User: The target is the SAM domain of the Caenorhabditis elegans liprin-beta homolog.

Target sequence: WRSEQLADWIAEIGYPQYMNEVSRHVRSGRHFLNMSMNEYEGVLNIKNPVHRKRVAILLRRIEED

Starting binder: SRKVREELLKLFRAWINSLSPEDVATVKKIVAGYRKNGGAFSEEVLRALPDDVAVVKDIVLEETGEKISDKEAIASLIDILAQVLAEYDAANS

Backbone model:
């Protein structure tokens, strides 16, 4: 997974407002999976705790596939 | 289950405390509307709080393996928010 694919993915799940920060700061799917909630907030600017939780759950489901 | 309820309370406490007082007031109106009108208000809840409804469904699936309907998720969400808003009001009185 490349940063461009991850940026497209976050827009597809309903959060296009986070595409730019994902593209800039997330290097791979493994990197994204290993980021903490604090990093989602501080690095990706995902200020909504509900959005952070949804992103974490949906990303983990992709890994399981 | 108790694990699901505890997880939902933790998340929605964080969410409510992240909102402006104006947005908290909007959530209070939604909770009150659902409690007054019941299931007839479900579409309004889903339109107003789509991510909140979705995350309830996601957490229930993660913790129990059960896929619940939007109506079931909304009923759970409103119950959780009623408790969180009561706690919020007590803390800010």
């Amino acid at each position: 997974w490349r940063s461009e694919q991850l940026a497209d993915w976050i827009a597809e799940i309903g959060y296009p407002q986070y595409m730019n920060e994902v593209s800039r700061h997330v290097r791979s799917g493994r990197h994204f999976l290993n980021m903490s909630m604090n990093e989602y907030e501080g690095v990706l600017n995902i200020k909504n705790p509900v959005h952070r939780k949804r992103v974490a759950i949906l990303l983990r489901r992709i890994e399981e596939d | 289950s108790r694990k699901v309820r505890e997880e939902l309370l933790k998340l929605f406490r964080a969410w409510i405390n992240s909102l402006s007082p104006e947005d908290v007031a909007t959530v209070k109106k939604i909770v009150a509307g659902y409690r007054k009108n019941g299931g007839a208000f479900s579409e309004e809840v889903l339109r107003a709080l789509p991510d909140d409804v979705a995350v309830v469904k996601d957490i229930v699936l993660e913790e129990t393996g059960e896929k619940i309907s939007d109506k079931e998720a909304i009923a759970s969400l409103i119950d959780i928010l009623a408790q969180v808003l009561a706690e919020y009001d007590a803390a800010n009185s």

Advisor: All structures and binding effects here are computed, and would need experiments to confirm them.

User: What happens with binder replacements Ala14 to Glu, Val55 to Leu and Leu61 to Arg? On the target, Ala14 touches Pro49, Val55 rests against Val50, Lys53 and Arg54, and Leu61 grazes Arg61.

Advisor: The calculation disfavors this design. Glu14 adds a salt bridge to target Arg52 and Leu55 keeps valine's partners, but the new arginine lies near the like-charged target Arg61. Binder Leu11 loses target Pro49 and Val50, perhaps crowded by Leu55.

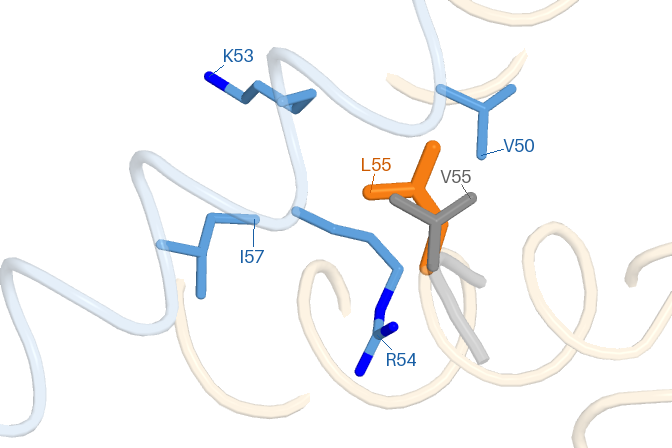
Val55 to Leu beside target Val50, Lys53, Arg54 and Ile57, with the old side chain gray, the new orange and the target blue. Here and below, any dashes link polar atoms that lie close in one sampled model; the text counts only contacts that most of the models share.

User: And Glu7 to Met, Leu11 to Glu and Glu62 to Lys? Glu7 brushes target Lys53, Leu11 contacts target Pro49, Val50 and Lys53, and Glu62 pairs with target Arg60.

Advisor: Predicted binding is greatly reduced, with no reliable placement of the binder. Putting a charge against nonpolar target Pro49 and Val50 is one plausible cause.

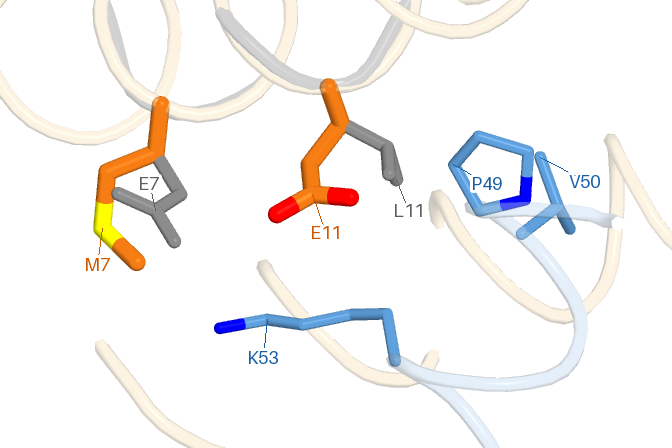
Leu11 to Glu and Glu7 to Met, overlaid on the earlier pose near target Pro49, Val50 and Lys53.

User: What about Leu11 to Gln, Asp52 to Asn and Ile59 to Met? Besides Leu11's contacts, Asp52 skims target Val50 and Ile59 leans on target Lys53.

Advisor: These are predicted to destabilize the complex severely, leaving its geometry uncertain. Binder position 11 may dislike polar groups, though its effect isn't isolated.

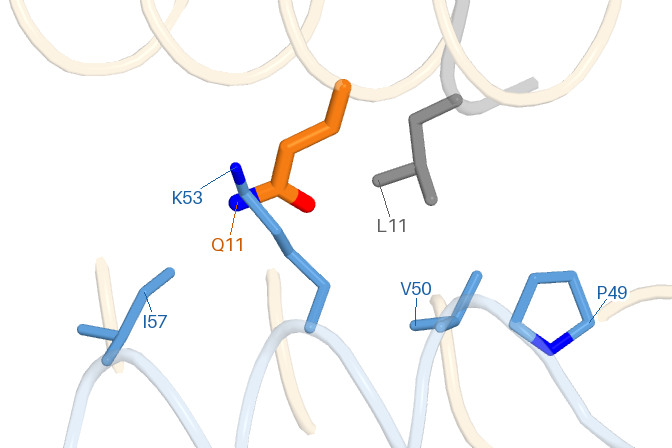
Leu11 to Gln with target Pro49, Val50, Lys53 and Ile57.

User: Take Ser18 to Ala, Asp51 to Asn and Val55 to Leu. Ser18 touches target Pro49, while Asp51 hydrogen-bonds to target Tyr15 and His51 and pairs with target Arg54.

Advisor: The design is strongly disfavored by the calculation and finds no dependable pose. Asparagine cannot form the salt bridge and may accept hydrogen bonds less well, but the other replacements could share the blame.

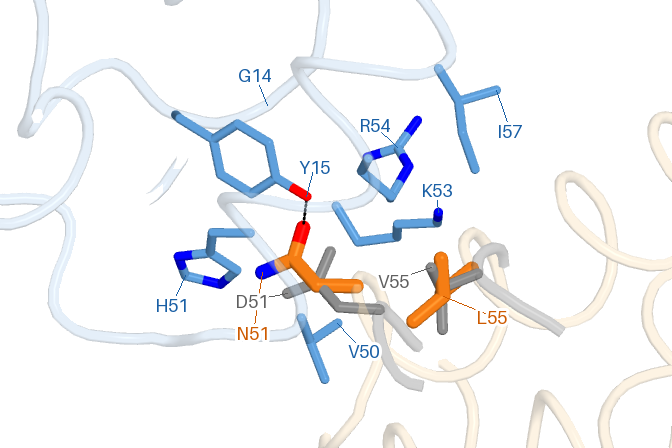
Asp51 to Asn and Val55 to Leu near target Tyr15, Val50, His51 and Arg54.

User: How about Trp15 to Tyr, Thr26 to Ser and Asp52 to Glu? Trp15 lies against target Val50, Asp52 grazes it, and Thr26 has no steady partner.

Advisor: Predicted binding is essentially unchanged, so the incumbent, the best design so far, stays. The new residues behave like the old, suggesting that a smaller aromatic ring can cover target Val50.

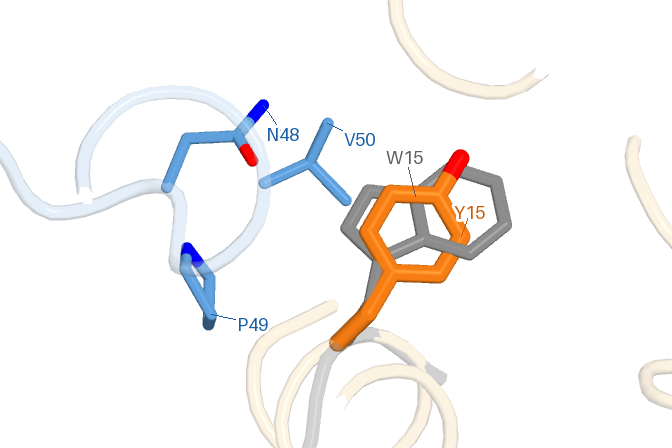
Trp15 to Tyr with target Asn48, Pro49 and Val50.

User: And Glu7 to Arg, Ser18 to Val and Glu62 to Gln, whose original residues meet target Lys53, Pro49 and Arg60, respectively?

Advisor: The calculation heavily disfavors them, and no clear binding mode emerges. Removing acids and adding arginine probably suits this positively charged surface poorly.

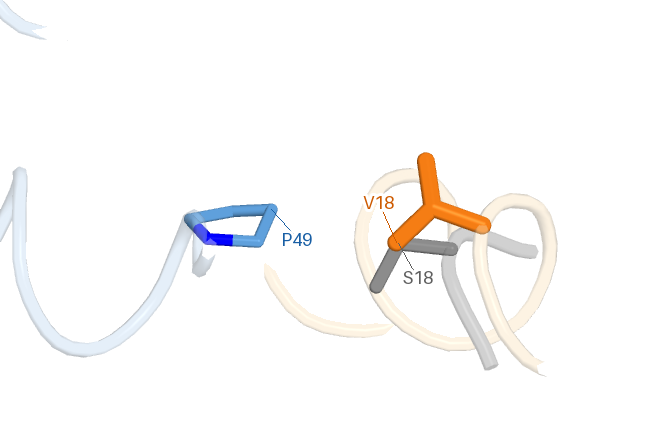
Ser18 to Val, overlaid on the earlier pose beside target Pro49.

User: What does Ala54 to Thr do alone? The alanine sits against target Arg54.

Advisor: It leaves predicted binding about the same and isn't kept. Threonine holds that contact, so there seems to be a little spare room, although binder Asp58 loses a backbone hydrogen bond with target Arg61.

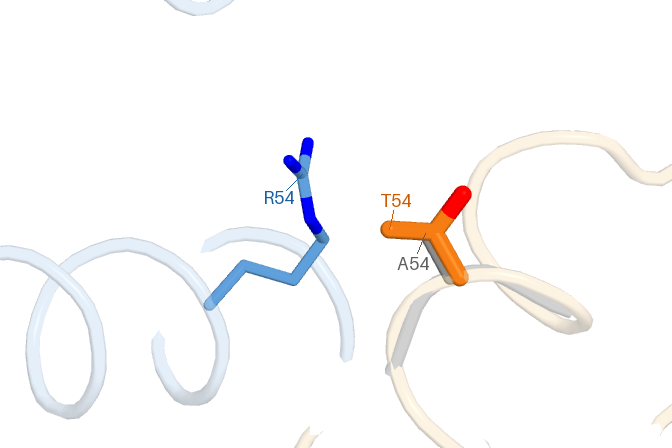
Ala54 to Thr beside target Arg54.

User: Consider Leu11 to Ala, Asp52 to Glu and Leu61 to Phe. Leu11 covers target Pro49, Val50 and Lys53, while the others lightly touch target Val50 and Arg61, respectively.

Advisor: Predicted binding falls sharply, without a trustworthy pose. Binder Glu52 was tolerated earlier, so an undersized Ala11 or a bulky Phe61 is more suspect.

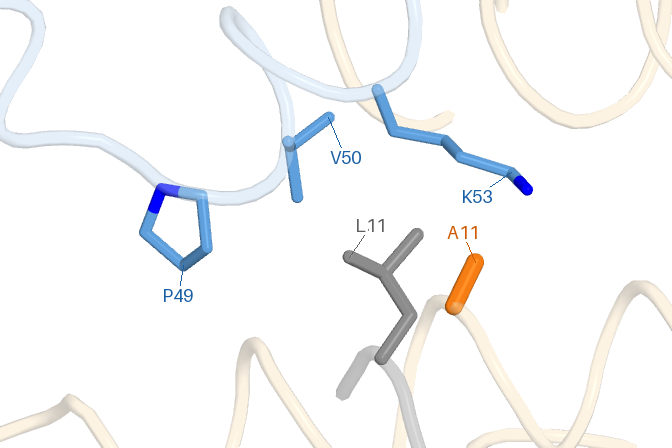
Leu11 to Ala with target Pro49, Val50 and Lys53.

User: What about Val55 to Leu alone, where valine meets target Val50, Lys53 and Arg54?

Advisor: It is predicted to destabilize the complex, and the binder's placement becomes uncertain. The longer side chain may not fit among its present neighbors.

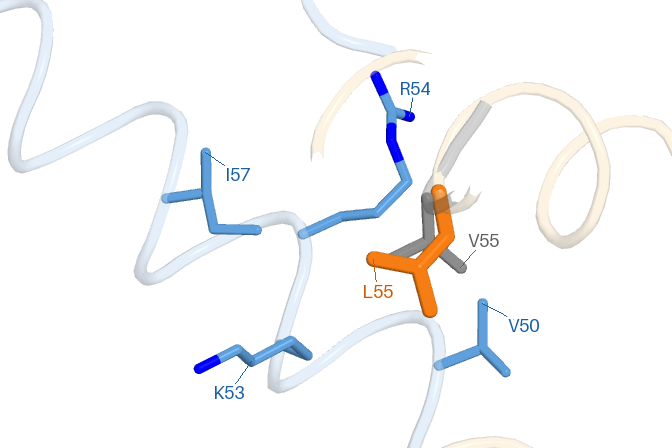
Val55 to Leu with target Val50, Lys53, Arg54 and Ile57.

User: And Trp15 to Tyr, Val55 to Ile and Ile59 to Phe? Trp15 and Val55 share target Val50, and Ile59 contacts target Lys53.

Advisor: This design is strongly disfavored, with no convincing modelled pose. Tyrosine was tolerated before, which suggests trouble from the added bulk at binder positions 55 and 59.

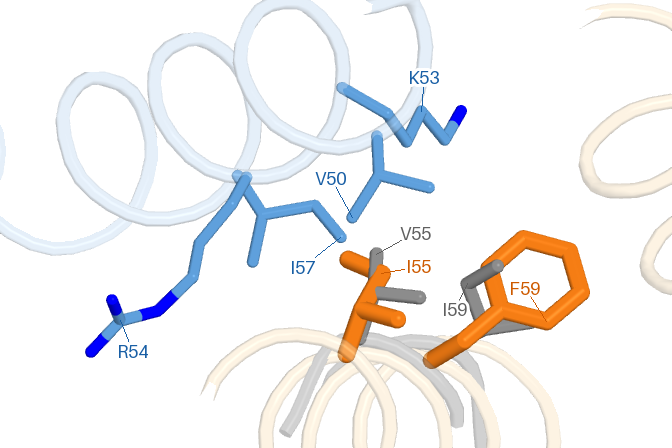
Val55 to Ile and Ile59 to Phe near target Val50, Lys53, Arg54 and Ile57.

User: What of Asp58 to Glu? The aspartate forms salt bridges with target Arg54 and Arg61 and touches target Ile57.

Advisor: Predicted binding is greatly reduced, and the pose is unresolved. Since the charge is the same, reach probably matters: an extra methylene could misplace the carboxylate.

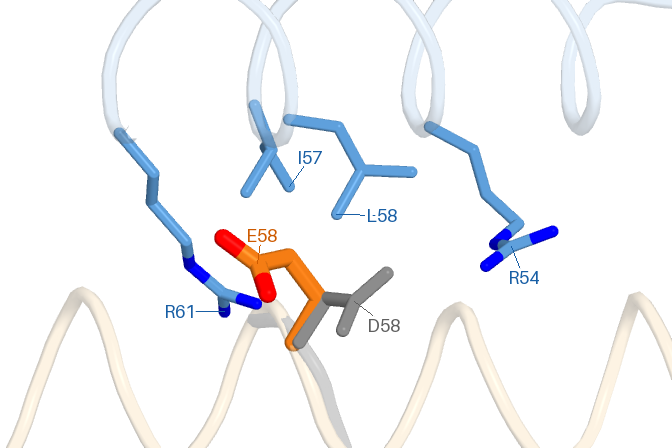
Asp58 to Glu, overlaid on the earlier pose near target Arg54, Ile57, Leu58 and Arg61.

User: How about Leu11 to Val, Ala14 to Glu and Val55 to Leu? All the original residues lie along the target stretch from Pro49 to Arg54.

Advisor: The calculation favors this design, which becomes the incumbent. Val11 retains only target Lys53, Glu14 pairs with target Arg52, and Leu55 keeps valine's partners, while binder Asp51 loses its salt bridge. Since Leu55 alone was disfavored, the smaller Val11 may make room for it, with Glu14 adding attraction.

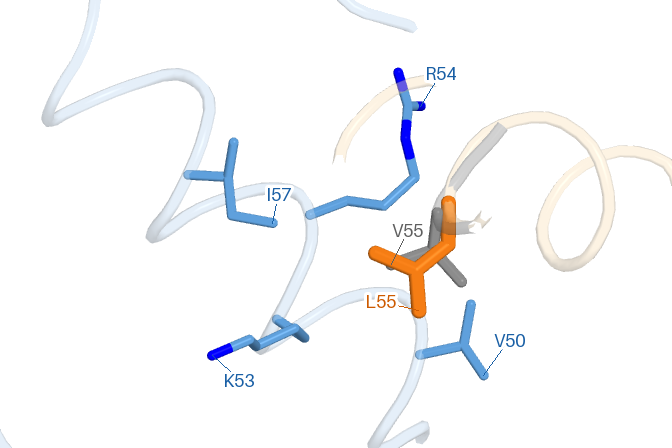
Val55 to Leu among target Val50, Lys53, Arg54 and Ile57.

User: From there, what about Glu14 to Arg, Leu61 to Phe and Glu62 to Ser? On the target, Glu14 pairs with Arg52, Leu61 contacts Arg61, and Glu62 pairs with Arg60.

Advisor: They are predicted to destabilize the complex greatly, and no pose is credible. Binder Arg14 would face target Arg52, possibly turning attraction into repulsion.

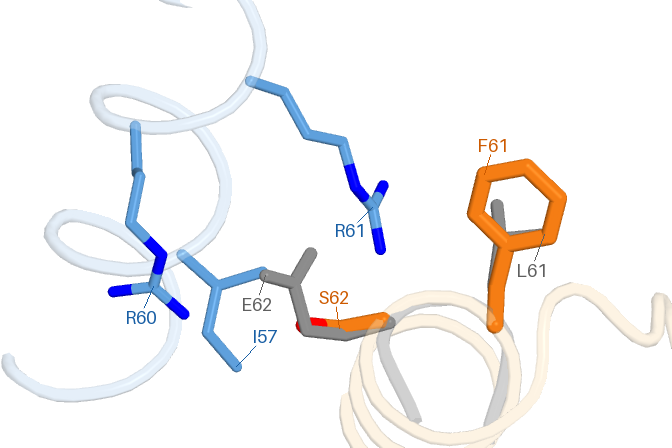
Glu62 to Ser and Leu61 to Phe, overlaid on the earlier pose near target Ile57, Arg60 and Arg61.

User: And Glu14 to Arg with Leu55 to Phe and Ile59 to Val? Leu55 rests against target Val50, Lys53 and Arg54, and Ile59 now just grazes target Ile57.

Advisor: Predicted binding drops steeply, with no settled arrangement. The charge reversal or an oversized ring could each be responsible.

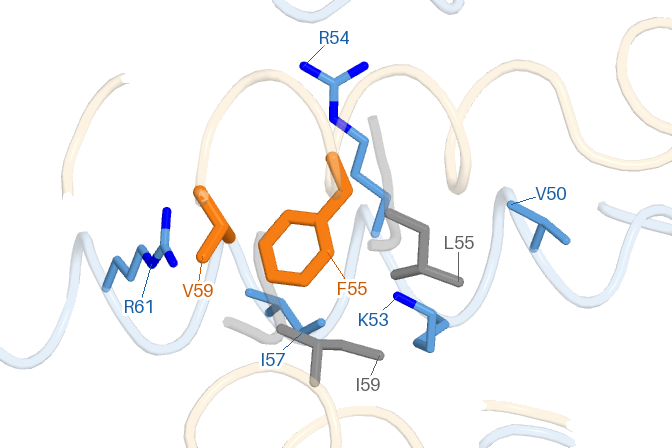
Leu55 to Phe and Ile59 to Val near target Val50, Lys53, Arg54 and Ile57.

User: Take Val11 to Asp, Phe12 to Tyr and Ala54 to Gly. On the target, Val11 touches Lys53, Phe12 brushes Val50 and Ala54 meets Arg54.

Advisor: The calculation strongly disfavors these and cannot place the binder reliably. Aspartate brings charge near a nonpolar patch and glycine may loosen its helix, but the effects can't be separated.

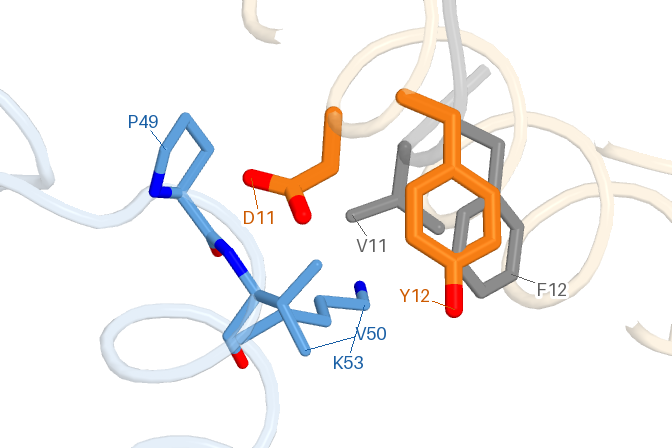
Val11 to Asp and Phe12 to Tyr, overlaid on the earlier pose near target Pro49, Val50 and Lys53.

User: What does Glu14 to Lys do alone, given glutamate's contacts with target Pro49 and Arg52?

Advisor: Predicted binding is much reduced, and the pose becomes doubtful. Repulsion from target Arg52 is the likely reason, consistent with both binder Arg14 designs.

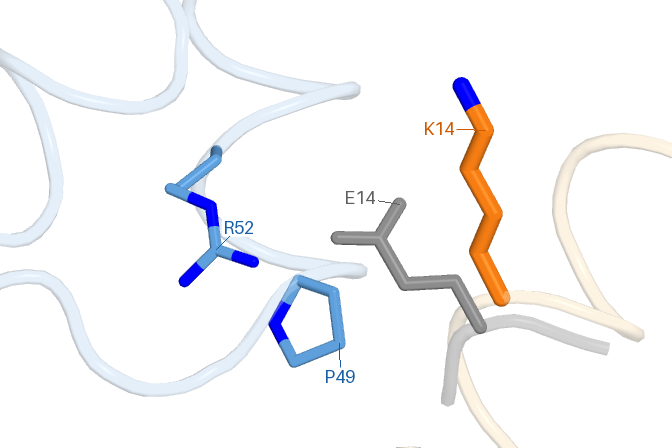
Glu14 to Lys beside target Pro49 and Arg52.

User: And Glu22 to Gly, Leu61 to Arg and Glu62 to Ala? Glu22 has no steady partner, Leu61 contacts target Arg61, and Glu62 touches target Ile57 and sits near target Arg60 and Glu64.

Advisor: These are predicted to stabilize the complex, giving a new incumbent. Gly22 makes no steady contact, binder Arg61 lies against target Arg61 despite their like charges, and Ala62 skims target Ile57. Repulsion from target Glu64 is gone, but so are the salt bridges from binder positions 58 and 62 to target Arg61 and Arg60, respectively. The contacts don't clearly explain the gain.

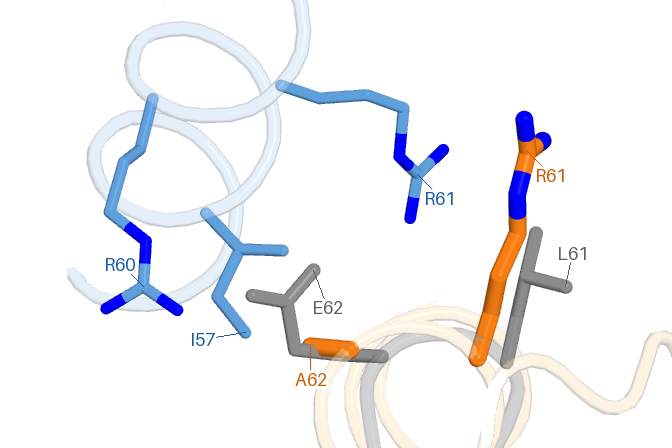
Glu62 to Ala and Leu61 to Arg with target Ile57, Arg60 and Arg61.

User: What about Glu14 to Gln, Asp52 to Ser and Leu55 to Met? Glu14 pairs with target Arg52, Asp52 grazes target Val50, and Leu55 contacts target Val50, Lys53 and Arg54.

Advisor: The design is heavily disfavored by the calculation, with no dependable pose. Losing the salt bridge and leucine's branched shape may both contribute.

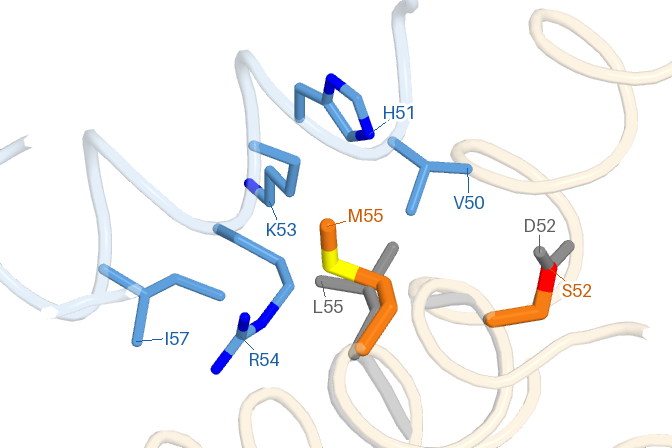
Leu55 to Met and Asp52 to Ser, overlaid on the earlier pose near target Val50, His51, Lys53 and Arg54.

User: And Ile59 to Val alone, where isoleucine lightly touches target Ile57?

Advisor: Predicted binding is improved, and this becomes the incumbent. Valine keeps that light contact, while binder Val11 gains target Pro49 and Val50, binder Trp15 gains Pro49, and binder Ser18 loses it. Trimming this side chain may let the first helix settle closer.

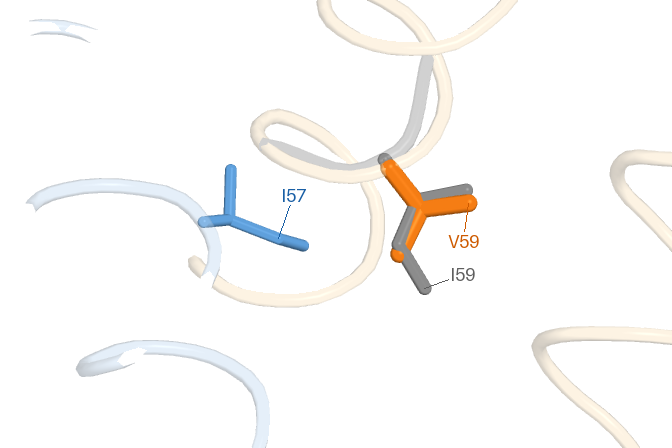
Ile59 to Val beside target Ile57.

User: Which design is best overall?

Advisor: That last one, which the calculation favors far above the start, with a confidently modelled interface. It carries Leu11 to Val, Ala14 to Glu, Glu22 to Gly, Val55 to Leu, Ile59 to Val, Leu61 to Arg and Glu62 to Ala.

Final sequence: SRKVREELLKVFREWINSLSPGDVATVKKIVAGYRKNGGAFSEEVLRALPDDVALVKDVVRAETGEKISDKEAIASLIDILAQVLAEYDAANS

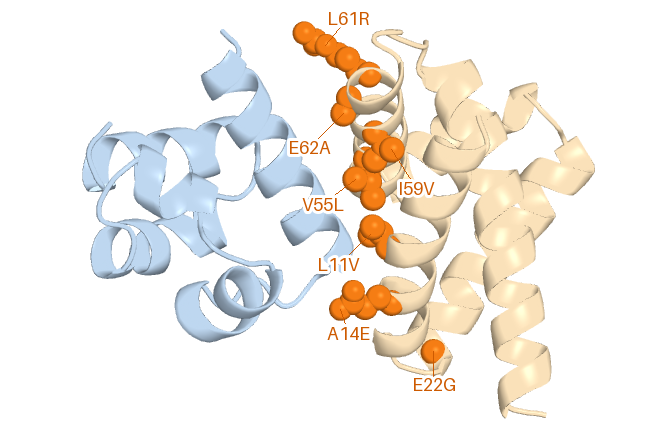
The final complex, with the target pale blue, the binder pale orange and side chains that differ from the start as orange spheres.

User: What does this target want from a binder?

Advisor: The predictions favor nonpolar cover for target Pro49, Val50 and Lys53, supplied by binder Val11, Phe12, Trp15 and Leu55. Sizes seem coupled: Leu55 is favored in combination with Val11 and Glu14, and valine is then preferred at 59.

Around that patch, they favor well-placed acids. Binder Glu7 pairs with target Lys53, Glu14 with target Arg52 and Asp58 with target Arg54, while binder Asp51 hydrogen-bonds to target Tyr15 and His51. The salt bridge from binder position 62 appears dispensable.

The clearest things to avoid are a positive charge at binder position 14 and lengthening Asp58. On weaker evidence from combined replacements, the predictions also disfavor polar residues or alanine at binder position 11 and aromatic bulk at 55, 59 or 61.